Scientist: The target is the PTS glucose/sucrose transporter subunit IIB from Actinomycetes, or possibly one domain of it: MTTAQPAPPYPGDKYQATAAVLRDLLGGSGNITALEHCVTRLRLSLTERSLVNDTALRDHPAVLGVLERDTFQIIVGPAAVAPLTAALRHLLGPDADS

The starting binder is a nanobody: QVQLVESGGGVVQPGRSLRLSCAASGFTFSDSNMGWYRQAPGKQRELVASIQVDTGATNYADSVKGRFTISRDNSKNTMYLQMNSLKPEDTAVYYCAKWFFRSGKLHQYWGQGTQVTVSS

Predicted structure:
Amino acid sequence: MTTAQPAPPYPGDKYQATAAVLRDLLGGSGNITALEHCVTRLRLSLTERSLVNDTALRDHPAVLGVLERDTFQIIVGPAAVAPLTAALRHLLGPDADS
Amino acid sequence: QVQLVESGGGVVQPGRSLRLSCAASGFTFSDSNMGWYRQAPGKQRELVASIQVDTGATNYADSVKGRFTISRDNSKNTMYLQMNSLKPEDTAVYYCAKWFFRSGKLHQYWGQGTQVTVSS
Repeated sequence: MTTAQPAPPYPGDKYQATAAVLRDLLGGSGNITALEHCVTRLRLSLTERSLVNDTALRDHPAVLGVLERDTFQIIVGPAAVAPLTAALRHLLGPDADS
Repeated sequence: QVQLVESGGGVVQPGRSLRLSCAASGFTFSDSNMGWYRQAPGKQRELVASIQVDTGATNYADSVKGRFTISRDNSKNTMYLQMNSLKPEDTAVYYCAKWFFRSGKLHQYWGQGTQVTVSS
């Protein structure tokens, strides 16, 4: 007999934990002014680049690479990008007005 | 309506301390990410310190690390910035801010600011 488990939060627990670490390494929620993703990459706008912990970010297991062009971009791979973006959006925008 | 009211600014000598307070109302304080910005004359407003509502994690600009400490007291709906070892380059108007993320973008509210002047 299999006991039903509570459903995990909307992204899985590992994506929520990863998103919280990445948010803090990126200088916190107030430092991230825009967030999108493409096929393999998070695309972010930051207000203060010096708040980013570059070494810890690049060393994080979920981070396959970092690119800086017109936006700050983190390569996380095609499987992780959508659930990680969803987790980040949730963490960045707690609904204080709902 | 959202209100953020800063206090505790003043004129002090280098090496001294000030504590800023931000009294908040019109929103759920305990659910809001908040922080401190500053704007020196002729410069852009810069994020100085922030605190994450979910974890309590803090972030600081390099220029203030080790000298400034952000904290919050949910029972008083008040956020603080303890500023130690003040330098002339800390002279600025300091703004309390709250923000939220919606439709892929950050939206912010600021208070009116409090002046901090560090000079001999």

How does it sit, numbering sequentially along each chain?

Colleague: Every structure and outcome here is a computed prediction, with nothing measured in a lab. The binder's N33, Q52 and W99, one from each CDR, all hydrogen-bond to S29 in a target loop. In CDR3, G104 and L106 pair their backbones with the target strand T33 to L35, while F101 lies between that strand and target L92. In CDR2, D54 forms a salt bridge with R23 on a target helix.

Scientist: Taking the best design so far as our template, does N33E+F101L strengthen binding?

Colleague: No, predicted binding gets much weaker. N33 bonds to target S29 and F101 rests against target I32, A34, L35 and L92, but the variant has no reliable placement, so neither substitution can be singled out.

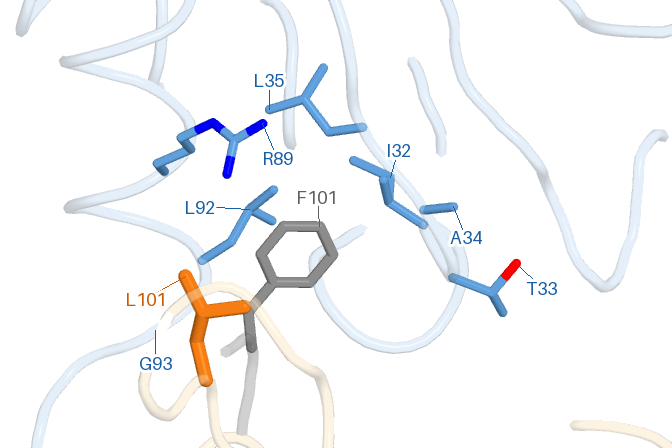
F101L overlaid on the template's pose near target I32, L35 and L92, with the old side chain gray, the new one orange and target residues blue. These views use one predicted model apiece and draw its polar contacts as dashes; the text counts only contacts that most of the models share.

Scientist: What's the binding outcome of N33H+L106Y?

Colleague: A large predicted reduction. L106 lies against target G30 and T33, near the serine that N33 reaches. Two bulkier rings may crowd this stretch, though no trustworthy complex emerges to show it.

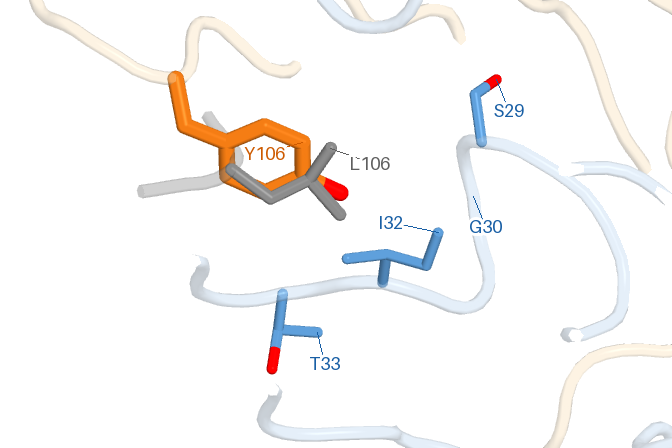
L106Y overlaid on the template's pose near target G30 and T33.

Scientist: What happens to binding in the Q52S variant?

Colleague: It likely drops sharply. Q52 contacts target R23 and G28 and hydrogen-bonds to both the backbone and side chain of target S29. Serine is probably too short to do that, and the binder's position becomes uncertain.

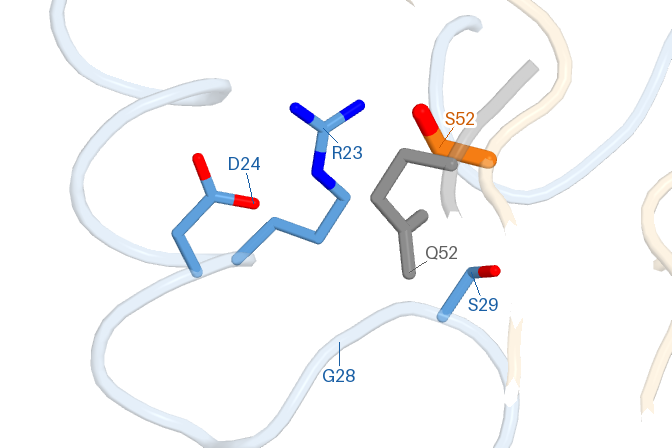
Q52S beside target R23, G28 and S29.

Scientist: True or false: relative to the template, N59K+W99Y would favor binding.

Colleague: False; it is predicted to disfavor binding strongly. N59 in CDR2 touches target G27, and W99 covers target S29 and G30. Without a dependable pose, the added charge and the changed ring both remain suspects.

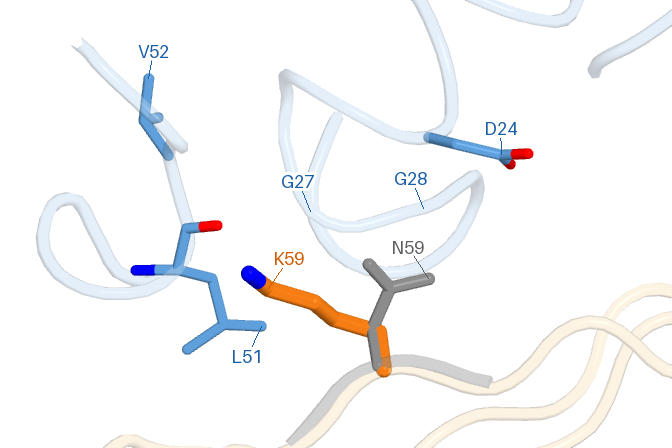
N59K overlaid on the template's pose near target D24 and G27.

Scientist: Does D31N, in CDR1, strengthen binding?

Colleague: Yes, it strengthens predicted binding and joins the template. Aspartate leans on target A96, whereas asparagine only grazes target P94, D95 and A96. Removing a negative charge near D95 may help. Elsewhere, F101 gains contact with target R89, framework L47 leaves target T47, and N33 loses its bond to target S29.

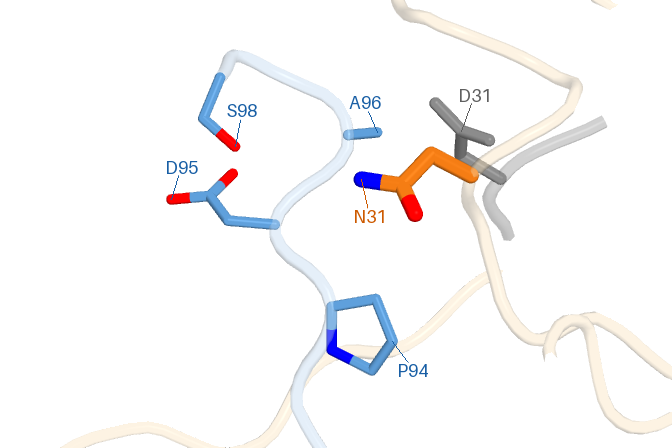
D31N beside target P94, D95 and A96.

Scientist: What's the outcome of N33W?

Colleague: A large reduction in modelled binding. In this template, N33 hydrogen-bonds to the backbone of target L91 and L92, at the end of a helix. Tryptophan probably cannot fit where that small amide does, and the variant finds no convincing pose.

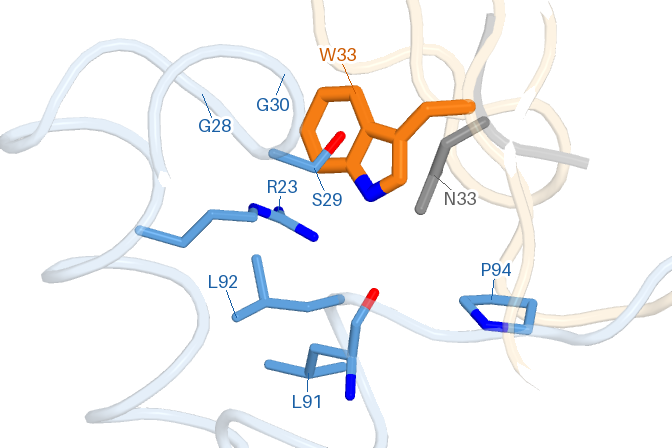
N33W overlaid on the template's pose near target S29, L91 and L92.

Scientist: What happens to binding with A57S, in CDR2?

Colleague: It likely goes up, and the substitution is kept. Alanine hardly reaches D24 on the target helix, while serine's hydroxyl donates a hydrogen bond to it. N59 also gains a bond to that residue's backbone, and N33 regains its bond to target S29.

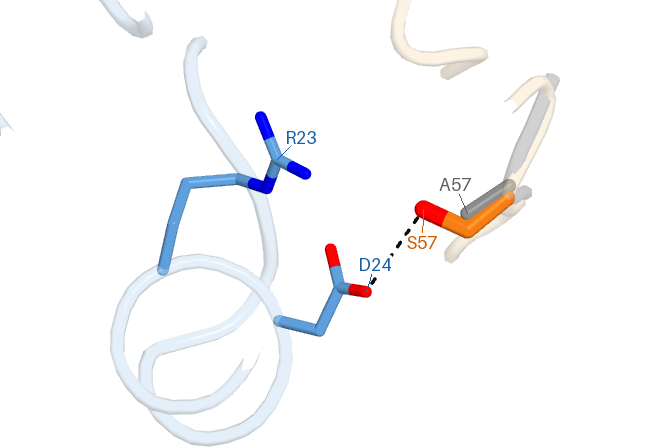
A57S beside target R23 and D24.

Scientist: True or false: S57N would favor binding over this template.

Colleague: False; it is expected to disfavor binding. Asparagine still bonds to target D24, but N33 loses its bond to target S29 and D54 its contact with target L91. The longer side chain may keep its partner by nudging the neighboring loops.

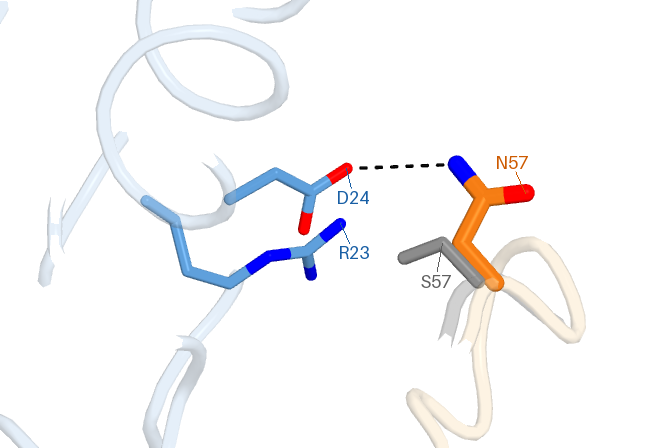
S57N beside target R23 and D24.

Scientist: Does F101W strengthen binding?

Colleague: No, computed binding gets much weaker. Tryptophan keeps phenylalanine's contacts with the target strand and L92, and adds a hydrogen bond to the backbone of target I32. However, N33 and D54 lose their hold on target L91, N33 fits less closely against target S29, and framework E46 approaches the like-charged target E48. The larger ring may shift the whole binder.

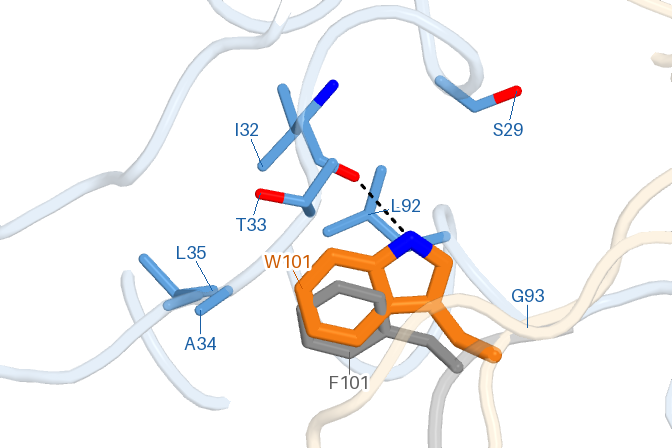
F101W among target I32, A34, L35 and L92.

Scientist: What's the binding outcome of T28I+Q52V?

Colleague: A large predicted reduction, with the binder in a different pose. CDR1 position 28 gives up target A96 and finds no steady partner, while V52 ends up against target H90. Valine's side chain cannot hydrogen-bond to target S29, a plausible cause, though the pair doesn't isolate it.

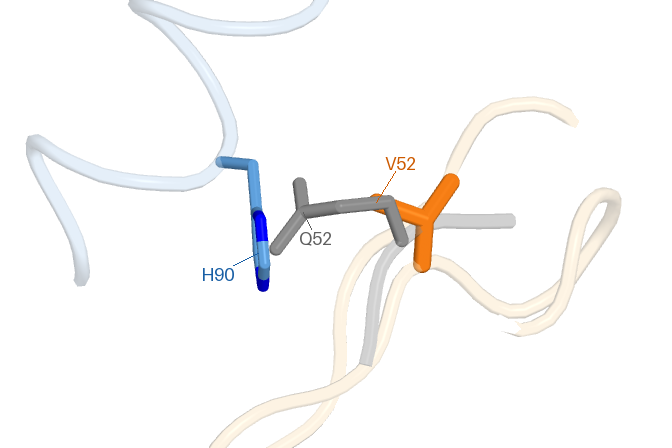
Q52V near target H90, with the template overlaid on the variant's pose.

Scientist: What happens to binding with F100H+G104V, both in CDR3?

Colleague: It likely goes down. Histidine loses F100's contact with target D95. Valine touches target A34 and E36 but lacks glycine's backbone bond to target L35, perhaps because a branched residue bends less freely. R102's salt bridge to target D95 also goes, as do Q52's contact with target G28 and D54's with target L91.

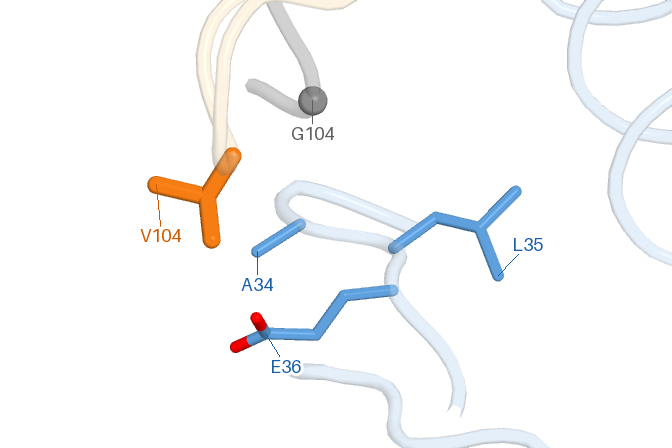
G104V beside target A34, L35 and E36.

Scientist: True or false: F101L alone would favor binding.

Colleague: False; the prediction strongly disfavors it. Leucine keeps target T33, A34 and L92, adding a backbone bond to the last, but no longer reaches target L35. G104's bond to L35, R102's salt bridge and L106's contact with target G30 all disappear, suggesting that the phenyl ring braces CDR3.

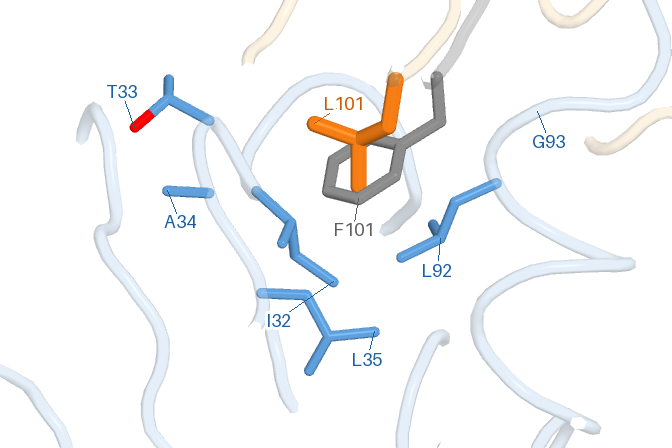
F101L among target T33, A34, L35 and L92.

Scientist: Does Q52T+W99D strengthen binding?

Colleague: No, it is predicted to get far weaker, with no settled pose. Both original residues hydrogen-bond to target S29. Threonine is shorter than glutamine, and aspartate replaces a broad ring with a small charged group, so either could loosen that grip.

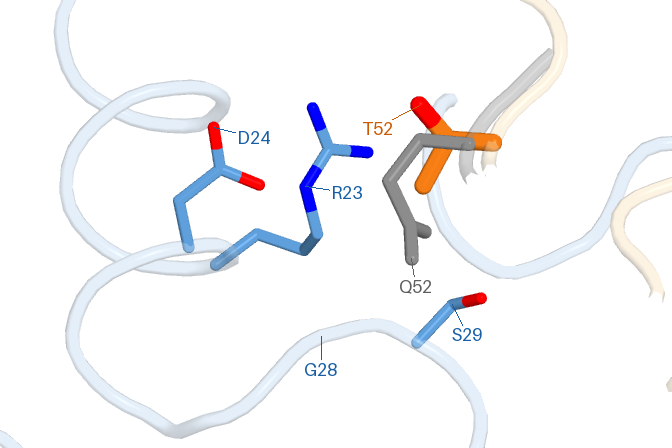
Q52T overlaid on the template's pose near target R23 and S29.

Scientist: What's the outcome of N33E+W99H?

Colleague: A large reduction in expected binding. N33 links target S29 to the backbone of target L91, and W99 covers target S29 and G30. Glutamate adds length and charge while histidine offers less surface, but the modelled complex is too uncertain to say which matters.

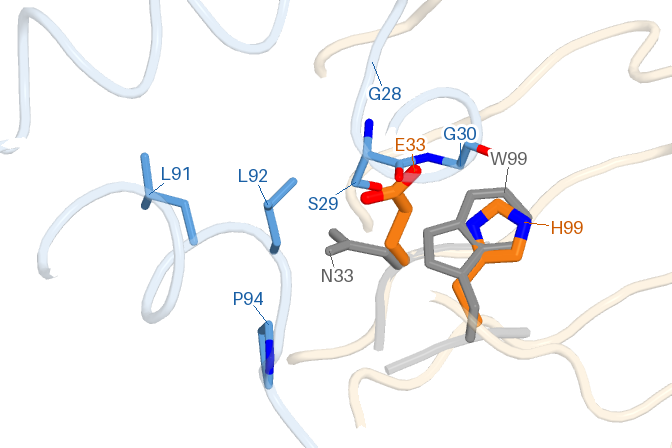
N33E+W99H overlaid on the template's pose near target S29, G30 and L91.

Scientist: What happens to binding in the Q52L+F101L variant?

Colleague: It likely falls steeply, and the binder cannot be placed reliably. F101L already fares badly alone, and leucine at 52 lacks the amide that bonds to target S29.

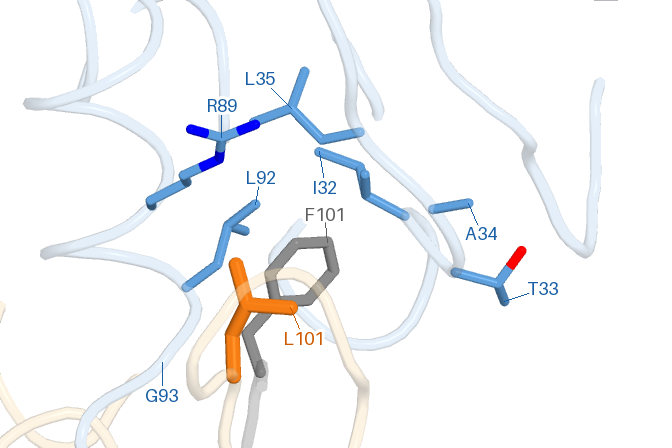
F101L overlaid on the template's pose near target A34, L35 and L92.

Scientist: True or false: relative to the template, W99F+F100S would favor binding.

Colleague: True, by a large predicted margin, and both substitutions are carried forward. F99 still covers target S29 and G30, without tryptophan's hydrogen bond. S100 only brushes target D95, where F100 makes closer contact, and K98 replaces R102 as that aspartate's salt-bridge partner. Binder N31 gains a bond to the backbone of target P94, and Q52 gains one to target R23 while leaving target G28. N59 loses its bond to target D24. Smaller side chains may let the loops settle better, but neither substitution can take the credit alone.

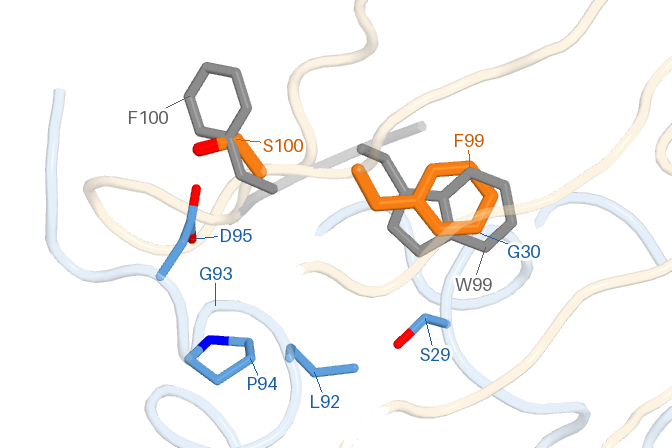
W99F+F100S near target S29, G30 and D95.

Scientist: Does D54N strengthen binding?

Colleague: No, predicted binding gets much weaker. D54 pairs with target R23 and touches target L91, whereas the variant has no credible pose. Asparagine is nearly the same size but neutral, which points to the salt bridge as important.

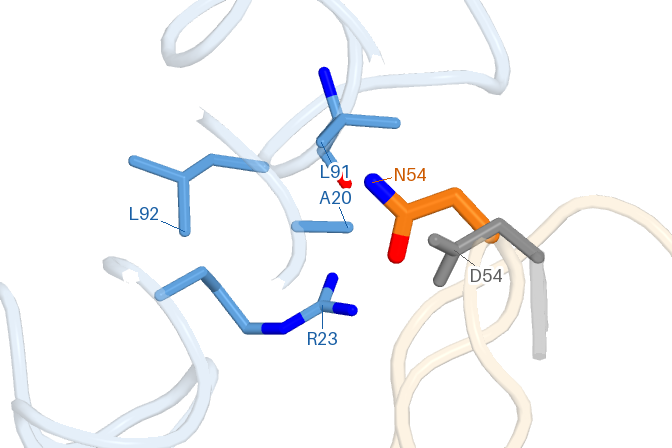
D54N overlaid on the template's pose near target R23 and L91.

Scientist: Which design ranks best overall?

Colleague: The one carrying D31N+A57S+W99F+F100S, predicted to bind far better than the start, with a confidently modelled interface: QVQLVESGGGVVQPGRSLRLSCAASGFTFSNSNMGWYRQAPGKQRELVASIQVDTGSTNYADSVKGRFTISRDNSKNTMYLQMNSLKPEDTAVYYCAKFSFRSGKLHQYWGQGTQVTVSS

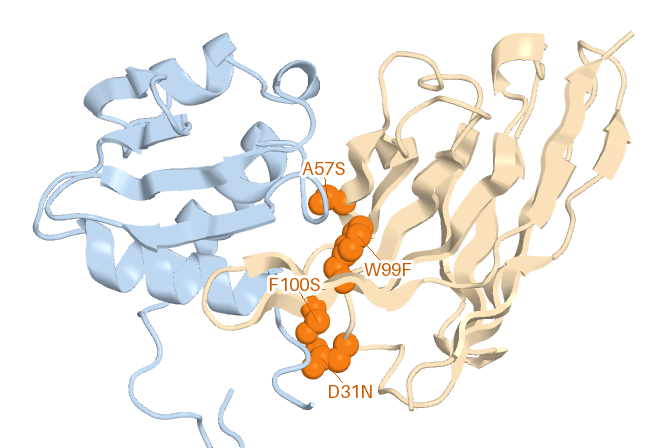
The whole final complex, with the target pale blue, the binder pale orange and side chains that differ from the start as orange spheres.

Scientist: So what does this target want from a binder?

Colleague: The predictions favor amides at binder positions 33 and 52 around target S29, a negative charge at 54 for target R23, and a small hydroxyl at 57 for target D24. Along the target strand they favor phenylalanine at 101, with G104 and L106 supplying backbone bonds. Near target P94 and D95, neutral asparagine suits position 31 and K98 provides a salt bridge, with F99 and S100 favored as a pair.

They argue against tryptophan at 33, serine at 52, neutralizing 54, lengthening 57 to asparagine, and either leucine or tryptophan at 101. The other substitutions at 33, 52 and 99, and those at 104 and 106, fare poorly but appear only in pairs, so those warnings are less certain.